# Mutations in a nanobody designed against a Nocardiopsis protein

The target is a subtilisin inhibitor domain-containing protein from Nocardiopsis.

Target sequence: MRIRHRLGAVIGAVAVTAPLTTASAHAALPETEHDEASEVYGLAVVPGDPDDPRFPLDWDSADTAVLTCDPAGGTHPKARQACAAVDRAGSIAGINGPTLCPMVLSPVTAFSWGAETYEETHDNLCFLKQKKRAVFDFMSRR

Starting nanobody, numbered sequentially along the chain: QVQLVESGGGLVQPGRSLRLSCAASGYTLGNNFVAWYRQAPGKQRELVASIFIGGYTYYADSVKGRFTISRDNGKNTVYLQMNSLKPEDTAVYYCNVFPRDYWGQGTQVTVSS

Structure prediction before any mutation:
Amino acid sequence: MRIRHRLGAVIGAVAVTAPLTTASAHAALPETEHDEASEVYGLAVVPGDPDDPRFPLDWDSADTAVLTCDPAGGTHPKARQACAAVDRAGSIAGINGPTLCPMVLSPVTAFSWGAETYEETHDNLCFLKQKKRAVFDFMSRR
Amino acid sequence: QVQLVESGGGLVQPGRSLRLSCAASGYTLGNNFVAWYRQAPGKQRELVASIFIGGYTYYADSVKGRFTISRDNGKNTVYLQMNSLKPEDTAVYYCNVFPRDYWGQGTQVTVSS
Repeated sequence: MRIRHRLGAVIGAVAVTAPLTTASAHAALPETEHDEASEVYGLAVVPGDPDDPRFPLDWDSADTAVLTCDPAGGTHPKARQACAAVDRAGSIAGINGPTLCPMVLSPVTAFSWGAETYEETHDNLCFLKQKKRAVFDFMSRR
Repeated sequence: QVQLVESGGGLVQPGRSLRLSCAASGYTLGNNFVAWYRQAPGKQRELVASIFIGGYTYYADSVKGRFTISRDNGKNTVYLQMNSLKPEDTAVYYCNVFPRDYWGQGTQVTVSS
């Protein structure tokens, strides 16, 4: 004797196509293939300063990366070092590395979204990369 | 001109599902960070979910396991699948594109018992 506790949904013969079509049309590519990390940061470095009209933000020149932590990964080329810096300081905002940089005003603004919301303008890229350690060190320029 | 248009909101009973869509025109979503925020009356706007380059996602604790963010680059659209809806999910839902900081007009979701 085979007992079924529950038959599938009792569906009227009316052709309600929405459930079937929406289910089958939903996936172009599975963009959630990556392992679930405890922390995910969207990071950007944008030339300019939102508070200084001499240096408007140049979004078209933005560099971006994804940082995951626990485990370290994403698209960030130095993910392990970046996660360690965040862990030591408790937050991106709390990272305060020593700096030795030219006194050139060429401002960049660093952003984080996701696990931490952060925005800060630095006088130039050298200051950003030294002060924030590996977290914003993902641009491949000299 | 860049436009983001949210749709799929409505009035539903608790425990039901809705799927929100954020369609972009004048801008390609595929290589950008896209987020859903929500704002209930008298409350601050809060992050609900984000999808990043490479398909990485982030969820607020209050929605984790119930909501799923996804992207269809062929349709230039980001979705928020909202399952097991609760009265606390009642809000206007907005999509937002980073780093450009573009916002849509919002879509109302009301979960009423």

All structures and binding effects here are computed predictions, and experiments might show something different.

## CDR2 position 56

Next to the parent, which at this point is the starting nanobody, the Y56L design is predicted to bind the target far worse. In the parent, binder Y56 lies against target H34, V66, T68 and G74 and forms a hydrogen bond with H34. The leucine design has no reliable pose, so its contacts cannot be read. Leucine is hydrophobic but shorter and branched, and it may cover this patch poorly compared with a flat ring.

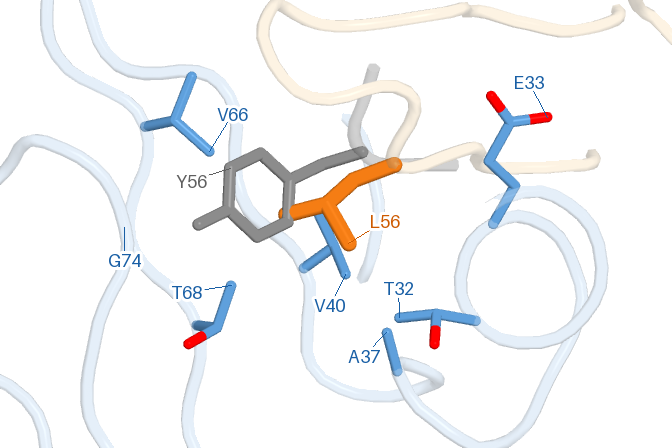
Y56L is shown with the old side chain in gray, the new one in orange and target residues, including V40, V66, T68 and G74, in blue. Each close-up shows one of several predicted models, with close polar atoms joined by dashes; the text follows the consensus of the predictions, so the two can differ.

With Y56H on the binder, predicted affinity decreases sharply relative to the parent. Histidine retains a ring and can form hydrogen bonds, yet the complex cannot be modelled with confidence. Its smaller, more polar ring is plausibly a poor partner for target V66 and the methyl group of T68.

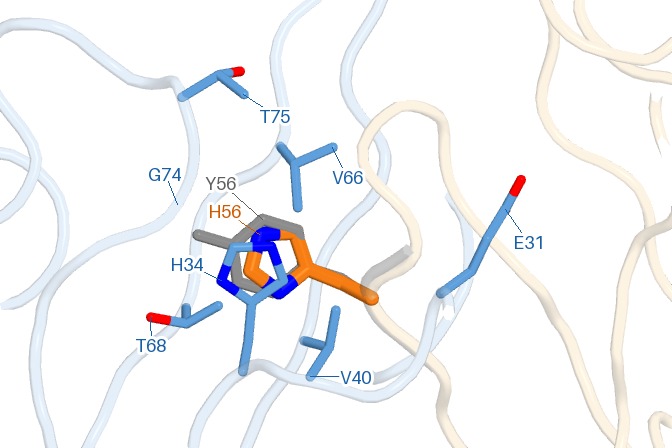
Y56H is laid onto the parent's pose near target H34, V66, T68 and G74.

Relative to the parent, Y56F is expected to bind about the same. The pose shifts, and phenylalanine keeps the contacts with target V66, T68 and G74 while losing both the packing and the hydrogen bond at H34. This suggests that the six-membered ring supplies most of what tyrosine offers and that the hydroxyl is dispensable. With no gain, the parent keeps Y56.

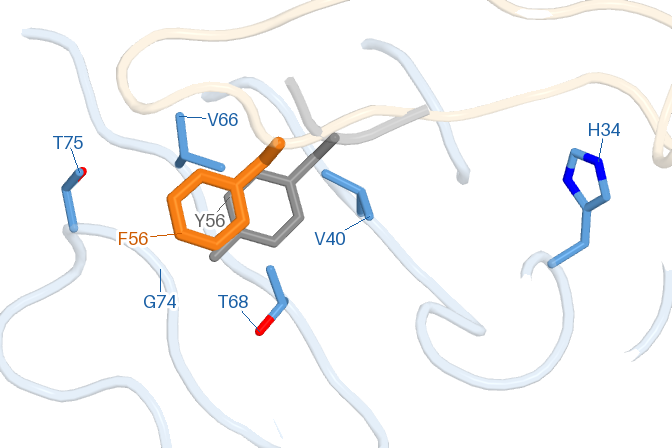
Y56F is shown beside target H34, V66, T68 and G74.

## The aromatic residues facing the target strands

Carrying F33Y in CDR1, the binder is impaired in predicted binding compared with the parent. Binder F33 sits against target G42, L43, T64 and W113. In a shifted pose, tyrosine keeps G42 and W113 and gains a hydrogen bond to the backbone of target A65, but it gives up L43 and T64. The new bond apparently does not repay the lost packing.

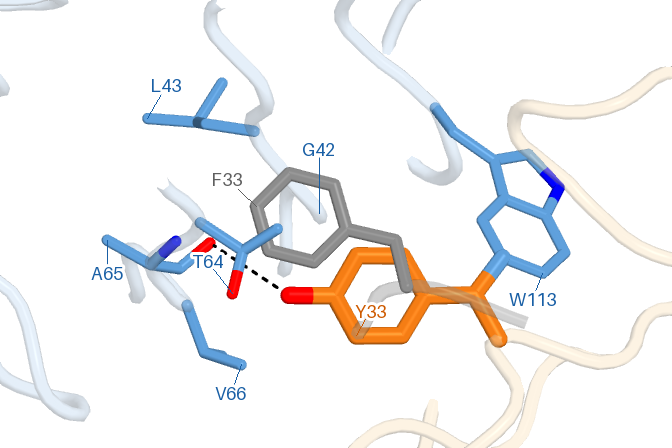
F33Y is shown among target G42, L43, T64, A65 and W113.

After F98W in CDR3, the binder is predicted to hold the target more loosely than the parent does. Binder F98 rests on target W113, whereas the tryptophan design yields no dependable placement. The larger double ring may be difficult to accommodate beside the target's own tryptophan.

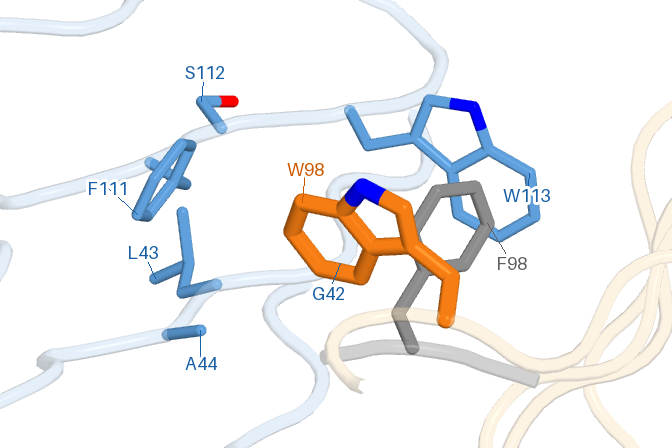
F98W is shown near target A44, F111, S112 and W113.

Next to the parent, the F52W design binds far worse in the predictions. Binder F52, in CDR2, spans target V40, G42, V66 and W113, a largely nonpolar surface where the glycine leaves room for a ring. The arrangement with tryptophan is uncertain. A reasonable inference is that this space fits a phenyl ring and tolerates little extra bulk.

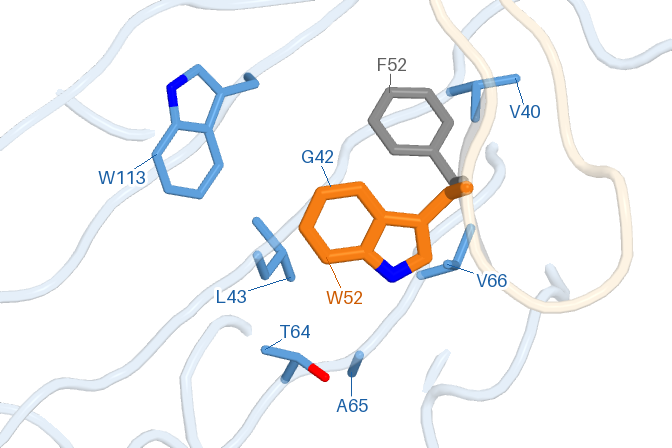
F52W is overlaid on the parent's pose with target V40, G42, V66 and W113.

With Y58K in CDR2, computed affinity falls far below that of the parent. Binder Y58 lies over target G114 and A115, and no trustworthy pose emerges for the lysine design. These small loop residues expose backbone and a methyl group, a surface that probably suits a broad ring better than a flexible, charged chain.

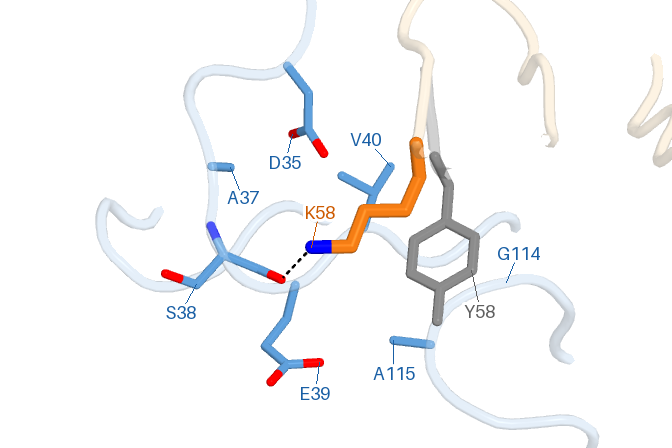
Y58K is shown near target E39, V40, G114 and A115.

Relative to the parent, F33I is expected to bind far worse. The parent's ring reaches target G42, L43, T64 and W113, while the isoleucine design cannot be placed reliably. Taken with F33Y, this suggests that binder position 33 depends on the shape of an unsubstituted phenyl ring, and that hydrophobicity alone is insufficient.

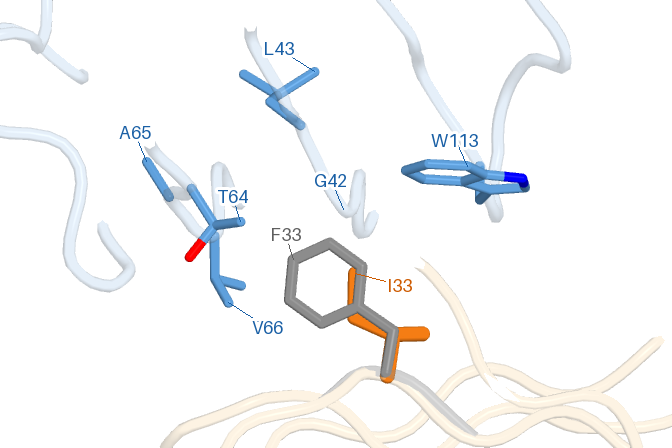
F33I is laid onto the parent's pose among target G42, L43, T64 and W113.

Carrying Y56K, the binder is severely impaired in modelled binding compared with the parent. The mutation removes the ring that covers target V66, T68 and G74, and the resulting pose is too uncertain to interpret. Lysine has ample length, but it offers no flat face and may bring a charge too close to nonpolar surface.

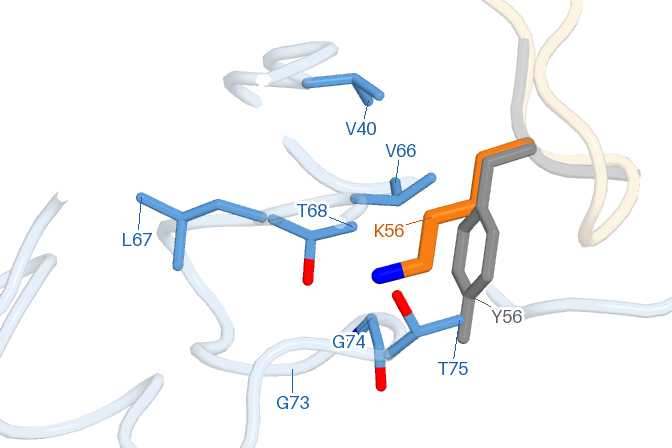
Y56K is overlaid on the parent's pose near target V66, T68, G74 and T75.

After Y56T, the binder is predicted to hold the target much more loosely than the parent does. Again there is no credible pose to compare with the tyrosine contacts. Threonine retains a hydroxyl but is probably too short to span the patch from target H34 to V66. Of the replacements at binder position 56, only phenylalanine preserves predicted binding, and the starting nanobody is still the parent.

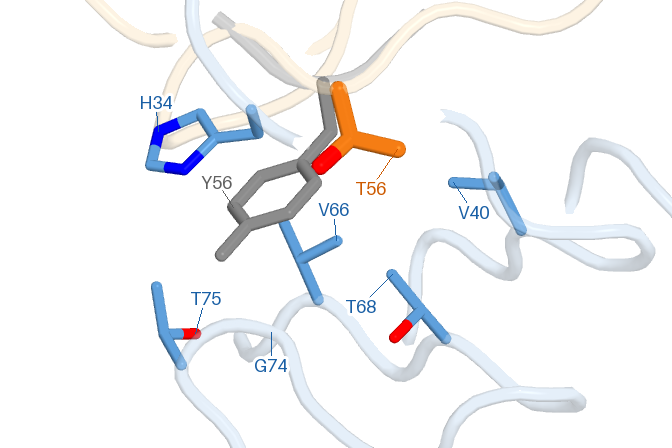
Y56T is laid onto the parent's pose beside target H34, V66, T68 and G74.

## CDR3 and the edge of CDR1

Next to the parent, the F98R design is predicted to bind the target far better. Arginine lies against target W113, as phenylalanine did, and the pose shifts. A guanidinium group can make a cation–π interaction with a tryptophan ring, and a positive charge may also suit the many acidic residues of this target. Both explanations are inferences, since the contact partner is unchanged and the shift itself may contribute. F98R is carried forward as the new parent.

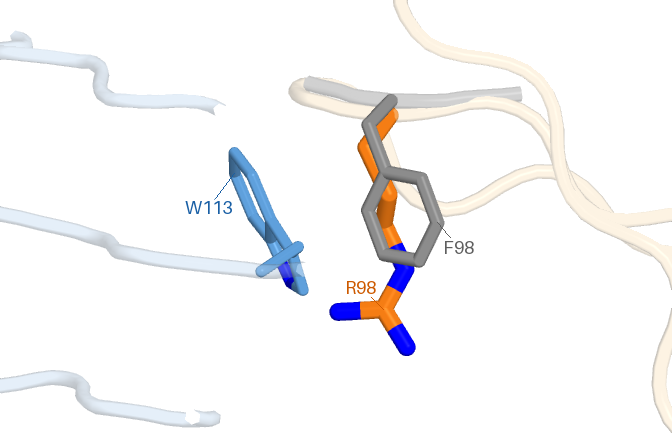
F98R is shown with target W113.

With R100V added to the binder, predicted affinity drops steeply relative to this new parent. Both side chains contact target W59, although the pose moves with valine. Binder R100 forms a salt bridge with target D60 in the starting nanobody, but the F98R parent already lacks it, so its loss cannot explain the result. More plausibly, the long cationic side chain engages the ring of W59 in a way that a short, branched one cannot.

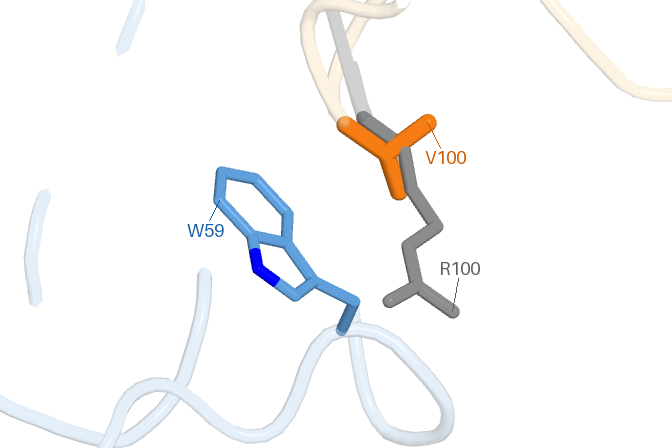
R100V is shown with target W59.

Relative to the parent, G30S in CDR1 is expected to bind better. Neither glycine nor serine makes a persistent contact with the target, so the contacts do not explain the gain. Serine restricts the backbone more than glycine and might steady the loop that carries binder F33. The mutation is kept, making F98R+G30S the parent.

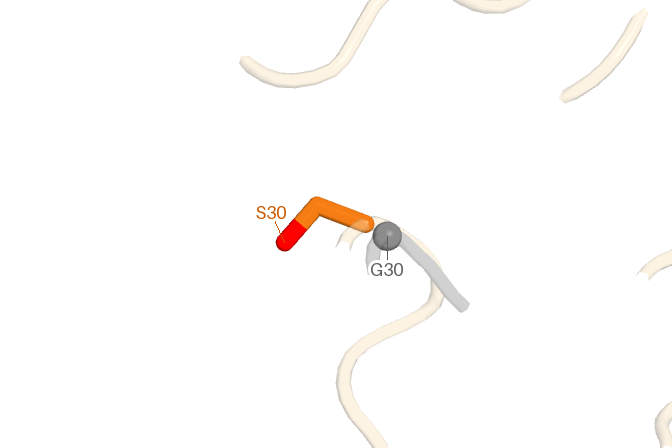
G30S is shown on the binder, with no target residue near enough to be drawn.

Carrying P99G in CDR3, the binder is weakened in computed binding compared with the parent. Binder P99 nestles among target A44, W59, T64 and W113, whereas glycine only grazes W113. Binder F52 also loses its contact with target Y41. Proline probably provides both a compact nonpolar surface and a rigid backbone between the two arginines, and glycine offers neither.

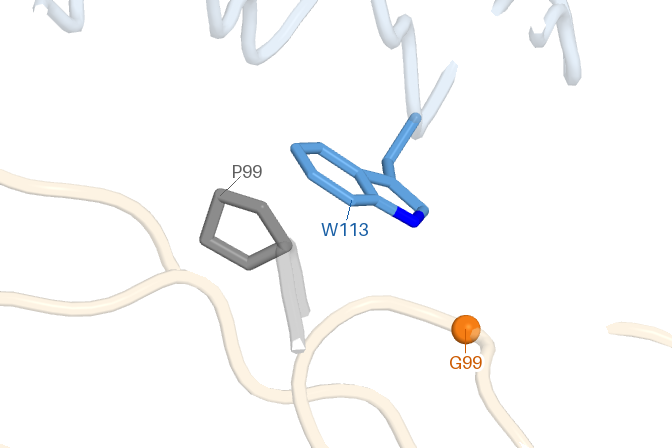
P99G is shown near target W113, with the parent laid onto the new pose.

After R98L, the binder is predicted to hold the target less tightly than the parent does. Leucine still meets target W113, so contact alone does not seem to account for the advantage of arginine. Phenylalanine, tryptophan and leucine all fare less well at this position, which is consistent with a role for the charged guanidinium group. R98 is retained.

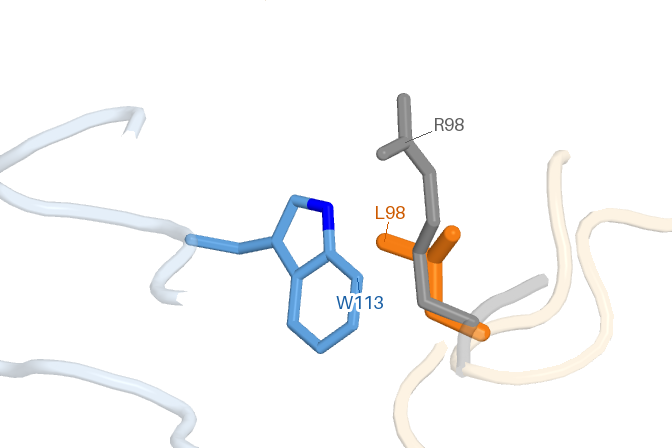
R98L is shown beside target W113.

## CDR2 positions 53 and 58

Next to the parent, the I53E design binds about equally well in the predictions. Binder I53 makes only glancing contact with target T64 and V66, and glutamate brushes the same residues along with T75. Tolerance of such a large chemical change suggests a peripheral position where a charge can remain in water. The mutation is not carried forward.

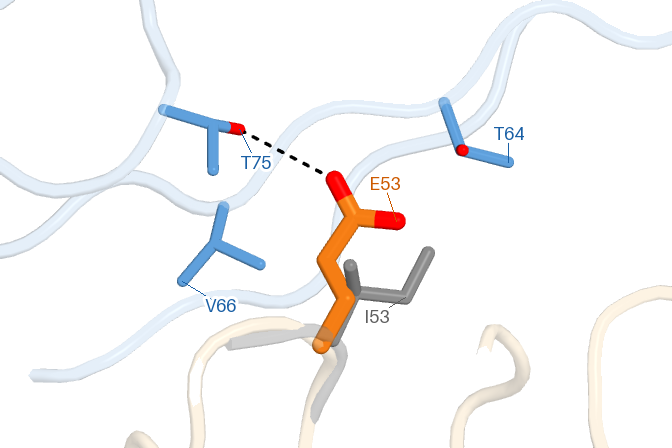
I53E is shown near target T64, V66 and T75, with the parent laid onto the new pose.

With Y58I on the binder, predicted affinity is greatly decreased relative to the parent. In this parent, binder Y58 covers target V40, G114 and A115. Isoleucine keeps V40 and G114 but loses A115, the pose shifts, and binder framework residue L47 no longer reaches target G114. Together with Y58K, this points to a need for a broad aromatic side chain over this loop, and Y58 stays.

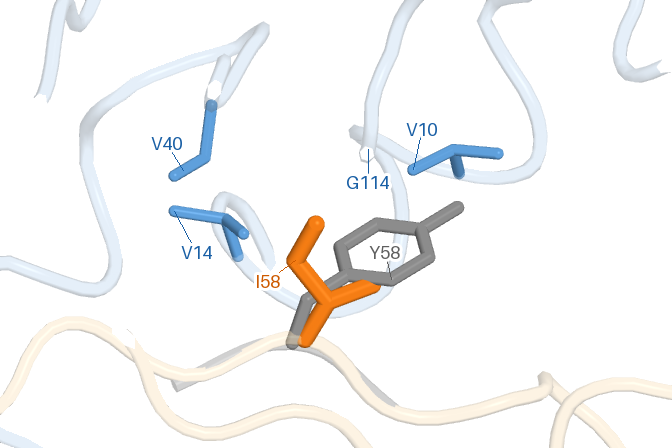
Y58I is shown with target residues including V40 and G114, with the parent laid onto the new pose.

## The interface as a whole

The best design is F98R+G30S. It is predicted to bind far better than the starting nanobody, and its interface is modelled with moderate confidence.

Final sequence: QVQLVESGGGLVQPGRSLRLSCAASGYTLSNNFVAWYRQAPGKQRELVASIFIGGYTYYADSVKGRFTISRDNGKNTVYLQMNSLKPEDTAVYYCNVRPRDYWGQGTQVTVSS

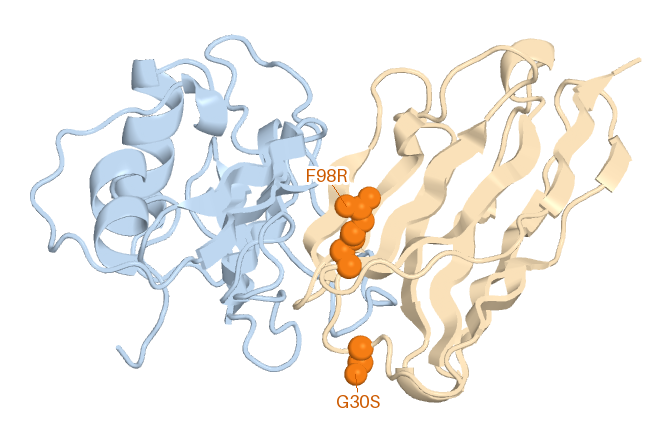
The final complex is shown with the target in pale blue, the binder in pale orange and the side chains changed by F98R+G30S as orange spheres.

The predictions favor a binder that lays aromatic rings across the target's strands and adjoining loops. Phenylalanine is preferred at binder positions 33 and 52, around target G42 and W113. Binder position 56 accepts tyrosine or phenylalanine over target V66, T68 and G74, and position 58 does best with tyrosine over target V40, G114 and A115. In CDR3, the favored arrangement is arginine at 98 against target W113, proline at 99, and arginine at 100 against target W59. Serine at binder position 30 appears to help indirectly, while position 53 accepts either isoleucine or glutamate.

The predictions disfavor replacing the CDR1 and CDR2 rings with aliphatic, charged or smaller polar side chains, adding a hydroxyl to binder F33, and placing tryptophan at 52 or 98. They also disfavor glycine at 99 and the hydrophobic replacements tried for either arginine, even where contact with the target's tryptophan survives.